Engineer: The target is methylated-DNA--[protein]-cysteine S-methyltransferase from Enterococcus: METILIDRFTIDVYHFVVGRISSGVCYIGLEKLAATELAKFFKGWPLKAADGSSEDVQTQLTAYFTGKLEEFNFPLALVGTDFQKKVWQKLEEIPYGKTISYSRLAQQVENEKGVRAVANAVGRNPVMIVIPCHRIIGKNGRLTGYRGGISMKVALLEQEGISEFAY

The starting minibinder is: SRERRRRRRKIAEKRKAVYEKLLETGDADEAIDDLEEVLKESDDEEDDDYKKMFLQMKELGFKESIAEFIKFLIKEFAQ

Predicted starting complex, target first:
């Protein structure tokens, strides 16, 4: 297994951790969750501190949070099962400023395993924000969980111009 | 065996105690040191992966992760 290069930076109140391999970014998460998530998602992978090689990720995330970027263009290296990758690739297709339900996502992946398996794959999204799992909300506008917390999910949705939720 | 089960329960109690102390004091450095000692007490081969993950967390300086990581371990070894 290739060594994952780990970099860190702060944007506003968010302490981000980025993991990268030779083919692209494989992890973006919050520092308070990073040890647990890296252990769960990349079990057995060697990790090494980087020398600041994630400047492109930091620049684009900063532009996203200031409303100057809607699409990310750095390469991703998605590590997961074929089913997980199918779900994450469909999440990438949800446009900035739009949302869909878990049931709709499950239909789009043609999943015989059901909505619960899709929801599990959404929750194991290894690349926060860039794979936009925050754009999945309940049918009636109810916010479900988010790995960065509900307040972060609200902030991301409002950044994208979405305001009809959480009742 | 009965003795192995008692030892696992004792270690599980120590993990929980590290977490509770961390919540009370907020001292991440102390919690990291305390957890390292608890992990050394376990000689089960099943725990080797968690020891490796802990050492990687420590080397990378993920101090903010320690609370969630201890909570994760508590869930993984719940009796």
């Amino acid at each position: 297994m290739e060594t994952i290069l780990i970099d860190r930076f702060t944007i506003d109140v968010y302490h981000f951790v980025v993991g990268r391999i030779s083919s692209g970014v494989c992890y973006i998460g919050l520092e308070k969750l990073a040890a647990t998530e890296l252990a769960k998602f990349f079990k057995g992978w060697p990790l090494k501190a980087a020398d600041g090689s994630s400047e492109d990720v930091q620049t684009q995330l900063t532009a996203y949070f200031t409303g100057k970027l809607e699409e990310f263009n750095f390469p991703l290296a998605l590590v997961g099962t074929d089913f997980q990758k199918k779900v994450w690739q469909k999440l990438e297709e949800i446009p900035y400023g739009k949302t869909i339900s878990y049931s709709r996502l499950a239909q789009q992946v043609e999943n015989e395993k059901g909505v619960r398996a899709v929801a599990n794959a959404v929750g194991r999204n290894p690349v926060m924000i860039v794979i936009p799992c925050h754009r999945i909300i309940g049918k009636n506008g109810r916010l479900t969980g988010y790995r960065g917390g509900i307040s972060m999910k609200v902030a991301l949705l409002e950044q994208e111009g979405i305001s009809e939720f959480a009742y | 065996s009965r003795e192995r089960r008692r030892r696992r329960r004792k270690i599980a109690e120590k993990r929980k105690a590290v977490y509770e102390k961390l919540l009370e004091t907020g001292d991440a450095d102390e919690a990291i040191d305390d957890l390292e000692e608890v992990l050394k007490e376990s000689d089960d081969e099943e725990d080797d992966d968690y020891k490796k993950m802990f050492l990687q967390m420590k080397e990378l300086g993920f101090k903010e992760s320690i609370a969630e990581f201890i909570k994760f371990l508590i869930k993984e070894f719940a009796q």

Analyst: Every structure and every shift in binding here comes from prediction, not measurement.

Engineer: What's E64D+S65H in the binder likely to do to binding?

Analyst: Likely diminish it greatly. Binder Ser65 hydrogen-bonds to the backbone of target Glu31, Ala34 and Ala35, and histidine, probably too bulky there, loses those bonds. The shorter Asp64 also gives up the binder's hydrogen bond to target His15. Either loss could be responsible.

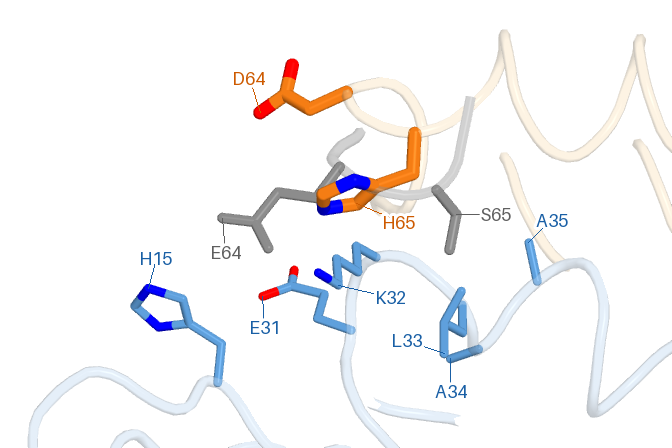
E64D+S65H near target His15, Glu31 and Ala35, with old side chains gray, new ones orange and target residues blue. In every panel, a dashed line is a polar contact in that particular model; some don't hold up in repeat predictions, and the text doesn't count them.

Engineer: Suppose Q56S were present. Would this become a poorer binder?

Analyst: No, a better one is predicted, and it becomes the reference. Both side chains touch target Leu47 from helix 3, but binder Met53 now reaches target Leu38 and Leu47. The smaller serine may let that helix settle differently.

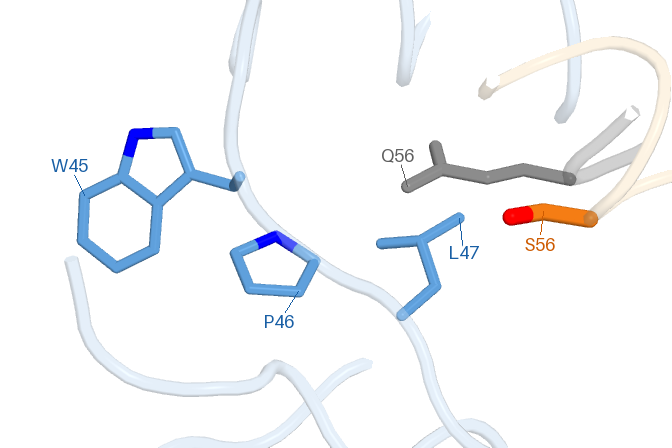
Q56S beside target Trp45, Pro46 and Leu47.

Engineer: Does A28V+D49L tend to improve or spoil binding?

Analyst: It's predicted to spoil it badly. Binder position 28 makes no steady contact, while Leu49 removes a negative charge beside target Lys43. Although binder Glu46 gains a salt bridge to that lysine, binder Glu64 loses its hydrogen bond and packing.

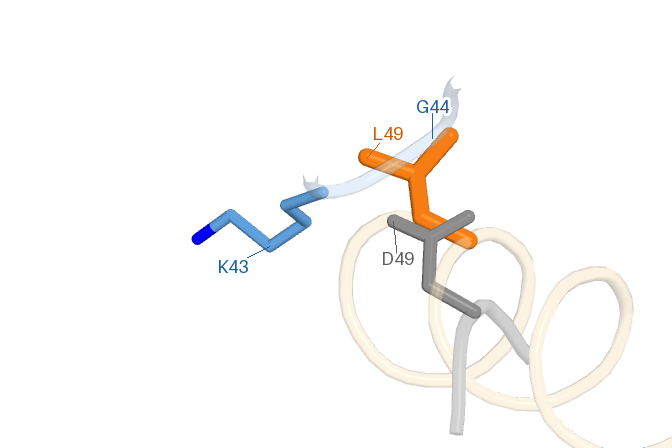
D49L beside target Lys43 and Gly44.

Engineer: Does the F62N+S65A mutant still hold onto the target as well?

Analyst: No, it's expected to hold far less well, and has no reliable placement. The binder's loop residue Phe62 had rested against target Ile6, Arg8, Val17 and Ala34. Asparagine may suit that largely greasy patch poorly, and alanine lacks serine's hydrogen-bonding hydroxyl.

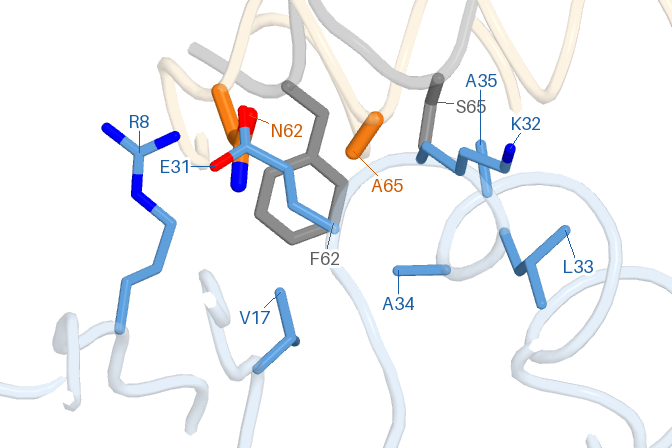
F62N+S65A laid onto the reference pose, near target Arg8, Val17 and Ala35.

Engineer: After M57I+L60Q, how well does it bind?

Analyst: Probably far less well, with no trustworthy pose. Binder Leu60 had nestled among target Ile6, Leu47 and Ala49, an unlikely home for polar glutamine. Branched isoleucine might also fit poorly where binder Met57 met target Ala35.

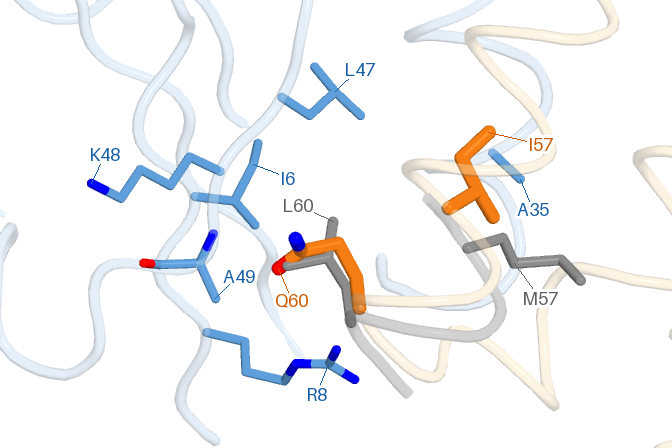
M57I+L60Q near target Ile6, Ala35, Leu47 and Ala49.

Engineer: Would S56F+G61H+F62N help or hurt the interaction?

Analyst: Hurt it severely, by prediction. The pose is uncertain, so causes are guesses. The binder again loses the Phe62 ring, and replacing its Gly61 may distort a loop whose backbone bonds to target Arg8.

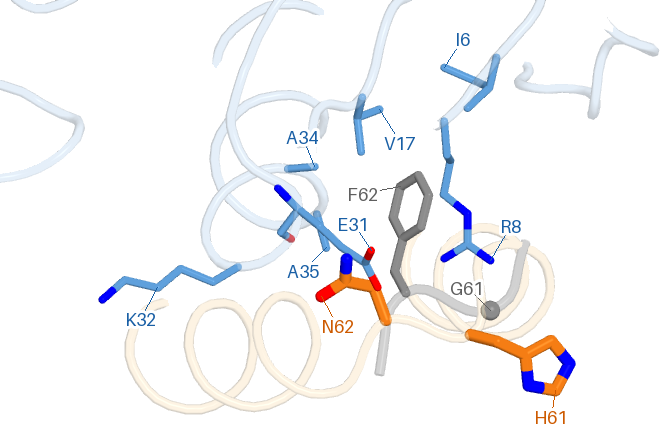
G61H and F62N laid onto the reference pose, near target Ile6, Arg8 and Val17.

Engineer: What's A28V+M57F+A67P likely to do?

Analyst: Likely enhance binding, so all three join the reference. Where binder Met57 touched only target Ala35, Phe57 also reaches target Leu38 and Leu47, and binder Met53 adds target Phe42 and Lys43. Fuller hydrophobic packing is a plausible cause, but binder Val28 and Pro67 could contribute without steady contacts of their own.

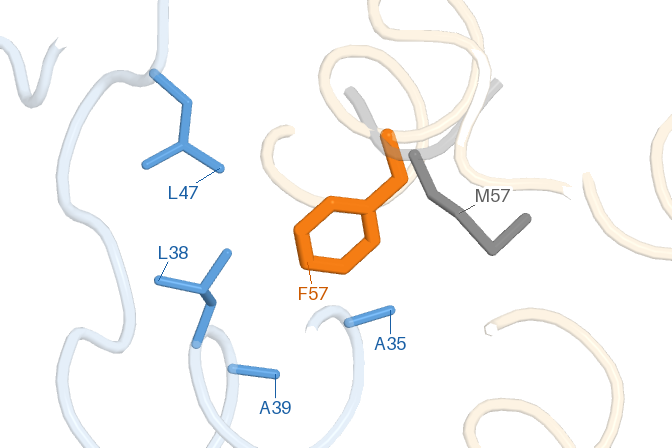
M57F among target Ala35, Leu38, Ala39 and Leu47.

Engineer: Suppose I11L+A17V+F62L were present. Would the binder be poorer?

Analyst: Yes, it's predicted to be. Binder Leu62 keeps only target Arg8 from the ring's broad patch. The other substitutions lie in helix 1, off the interface, and this mutant can't separate the three.

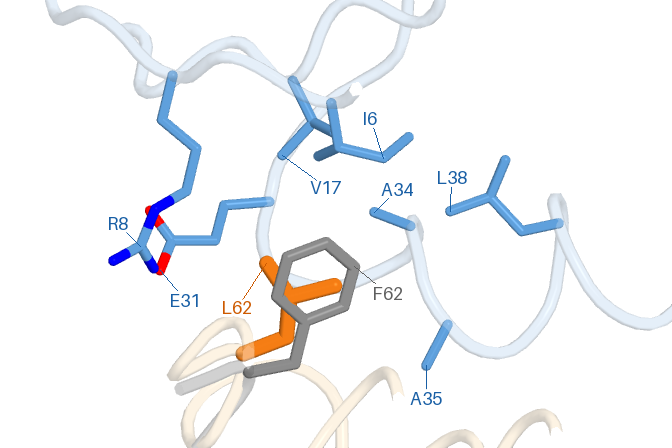
F62L near target Ile6, Arg8, Val17 and Leu38.

Engineer: Does G61W+E64W+E68Y tend to improve binding or spoil it?

Analyst: The prediction is that it spoils it greatly, leaving no dependable pose. Three large aromatics may crowd the binder's loop and helix 4, where backbone hydrogen bonds had linked it to target Arg8 and Thr36.

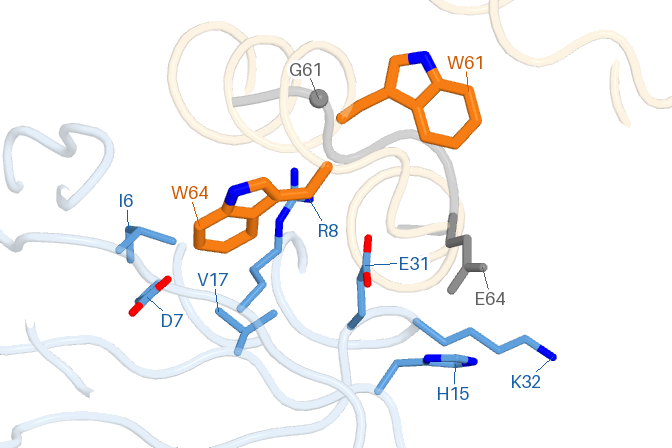
G61W and E64W laid onto the reference pose, near target Arg8, His15 and Glu31.

Engineer: Does the A17V+K51Y mutant hold on as well as the reference?

Analyst: No, it's modelled as holding less well. Neither position steadily touches the target. Binder Asp49 slips off target Lys43, but the contacts offer no clear explanation.

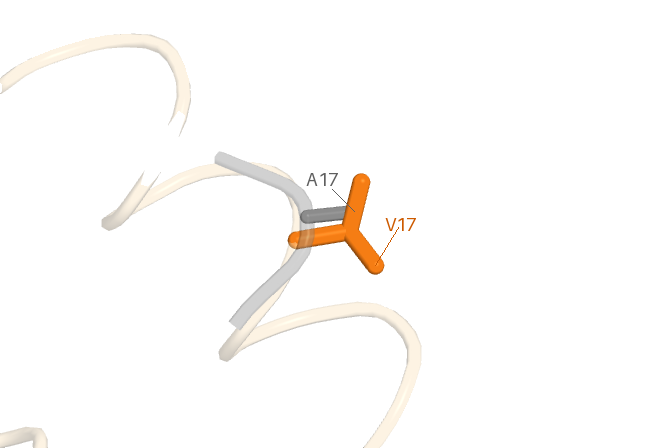
A17V, with the old binder laid onto the new pose and no target residue close enough to draw.

Engineer: After M53F+F72S, how well does it bind?

Analyst: Much less well, the prediction suggests. Binder Phe53 keeps methionine's partners and adds target Leu47. In helix 4, however, binder Phe72 had leaned on target Thr36 and Lys40, and serine only grazes the threonine. That loss seems the likelier cause, though it isn't isolated.

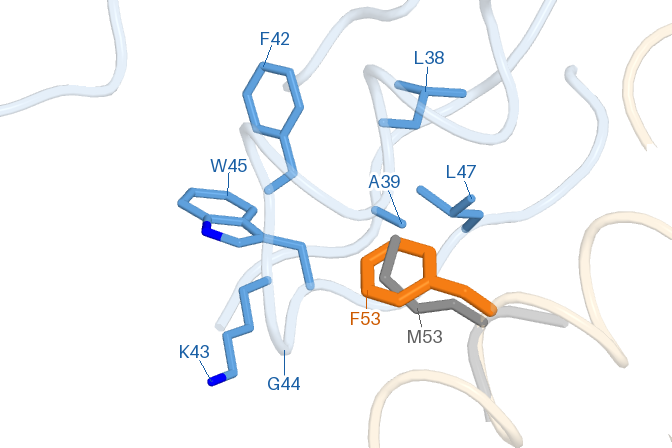
M53F among target Leu38, Phe42, Lys43 and Leu47.

Engineer: Would F62L alone help or hurt?

Analyst: Neither, really, as computed, so the reference stays. Leucine keeps target Arg8 and trades the hydrophobic patch for target Glu31. The ring seems dispensable, which points to the helix 1 substitutions in the earlier I11L+A17V+F62L setback.

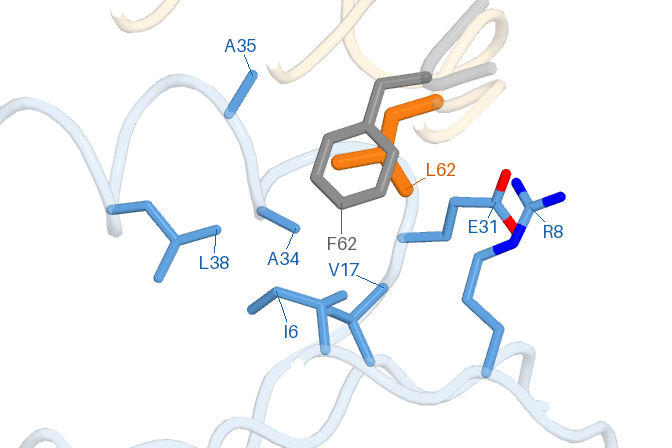
F62L near target Arg8, Val17 and Glu31.

Engineer: What's R15M+F62L likely to do to binding?

Analyst: Likely enhance it, and this becomes the reference. Binder Leu62 again meets target Arg8 and Glu31, while binder Glu64 regains its hydrogen bond to target His15. Since F62L alone is neutral, R15M appears to make the difference, though it sits in helix 1 with no contact to explain why.

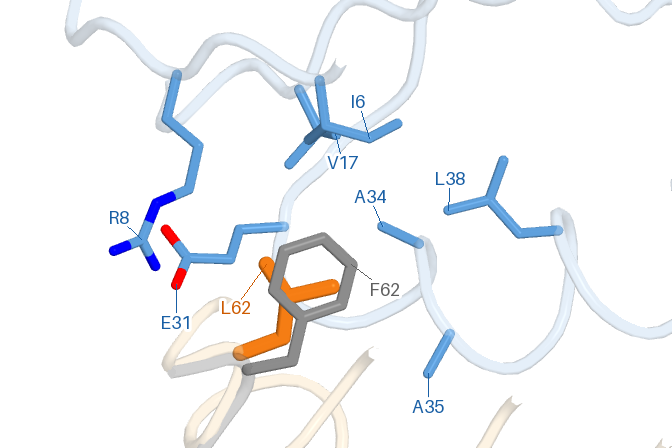
F62L beside target Arg8, Glu31 and Ala34.

Engineer: Suppose L62Y+S65A were present. Would binding be poorer?

Analyst: No, it's predicted to be about as good, and the pair isn't kept. Binder Ala65 loses serine's hydrogen bonds, while binder Tyr62 reaches target Ile6 and Val17 and bonds to the backbone of target Arg8. Gain and loss may cancel.

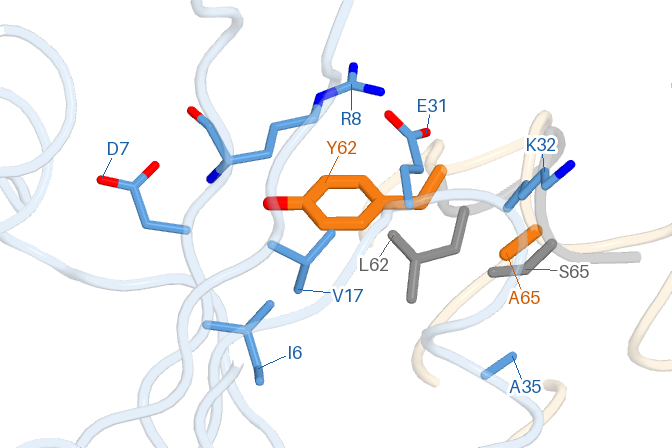
L62Y+S65A near target Ile6, Arg8, Glu31 and Ala35.

Engineer: Does E64Q tend to improve or spoil binding?

Analyst: It seems to do neither in the prediction, so glutamate stays. Glutamine removes a like charge near target Glu31 but loses the hydrogen bond to target His15, perhaps an even trade.

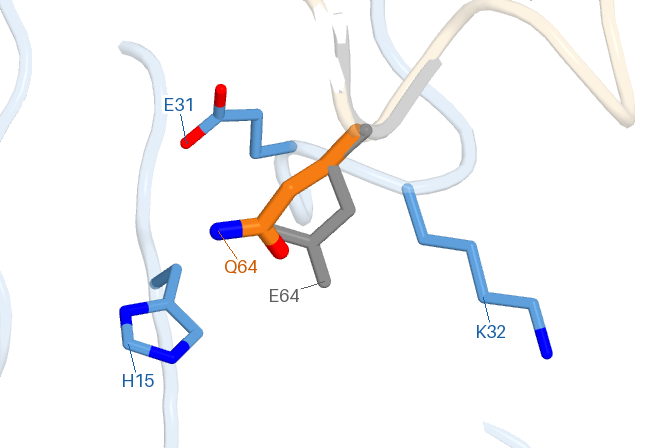
E64Q beside target His15, Glu31 and Lys32.

Engineer: Does the D43T+L62F mutant still hold on as well?

Analyst: Yes, it's expected to hold about as well, leaving the reference unchanged. The binder's loop residue Thr43 has no steady contact. Restoring binder Phe62 recovers the patch around target Ile6, Val17 and Leu38 without evident benefit.

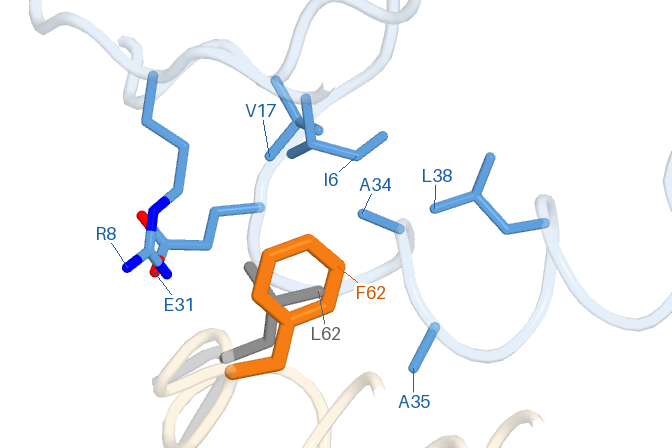
L62F near target Ile6, Arg8, Val17 and Leu38.

Engineer: After E37D+S56Q+E59N, how well does it bind?

Analyst: Probably about as well as before, so these aren't carried forward. Binder Gln56 adds contact with target Pro46 and a hydrogen bond to the backbone of target Leu47, while the other two stay off the target. Serine's earlier advantage may therefore depend on its surroundings.

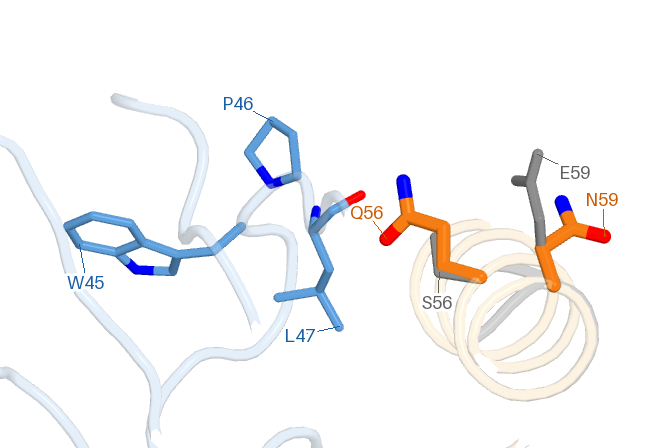
S56Q and E59N with target Trp45, Pro46 and Leu47.

Engineer: Which design comes out best overall?

Analyst: The one carrying R15M+A28V+Q56S+M57F+F62L+A67P. Its interface is confidently modelled, and it's predicted to bind far better than the start: SRERRRRRRKIAEKMKAVYEKLLETGDVDEAIDDLEEVLKESDDEEDDDYKKMFLSFKELGLKESIPEFIKFLIKEFAQ

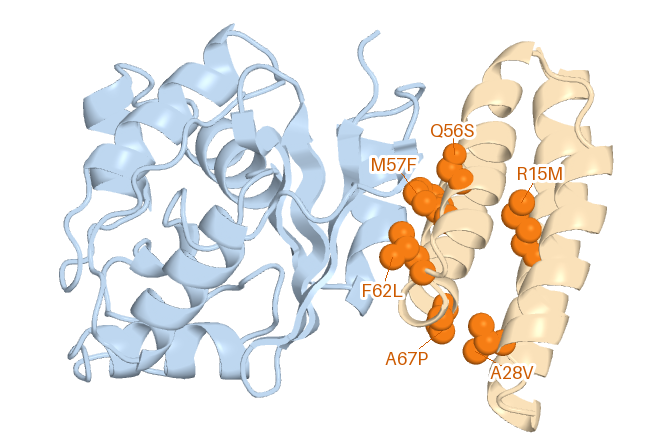
The final complex, with the target pale blue, the binder pale orange and side chains that differ from the start as orange spheres.

Engineer: What does this target want from a binder?

Analyst: The predictions favor a hydrophobic face on helix 3, with binder Met53, Phe57 and Leu60 covering target Ile6, Ala35, Leu38, Phe42 and Leu47. Binder Ser56 sits alongside, and binder Asp49 meets target Lys43. In the binder's loop, they favor keeping Gly61 by target Arg8 and a sizeable, mostly nonpolar residue at 62: leucine, phenylalanine or, alongside S65A, tyrosine.

On helix 4, the favored design has a small residue at 65, with serine bonding to the target's backbone, glutamate or glutamine at 64 near target His15, and binder Phe69 and Phe72 lying along the target helix from Ala35 to Lys40.

The predictions disfavor mutants with small or amide-bearing polar residues at binder positions 60, 62 or 72, bulk at 61 or 65, or leucine at 49, though each of these comes with other substitutions. Helix 1 also deserves care despite lying off the interface: R15M appears to help, while both mutants carrying A17V are predicted to bind less well.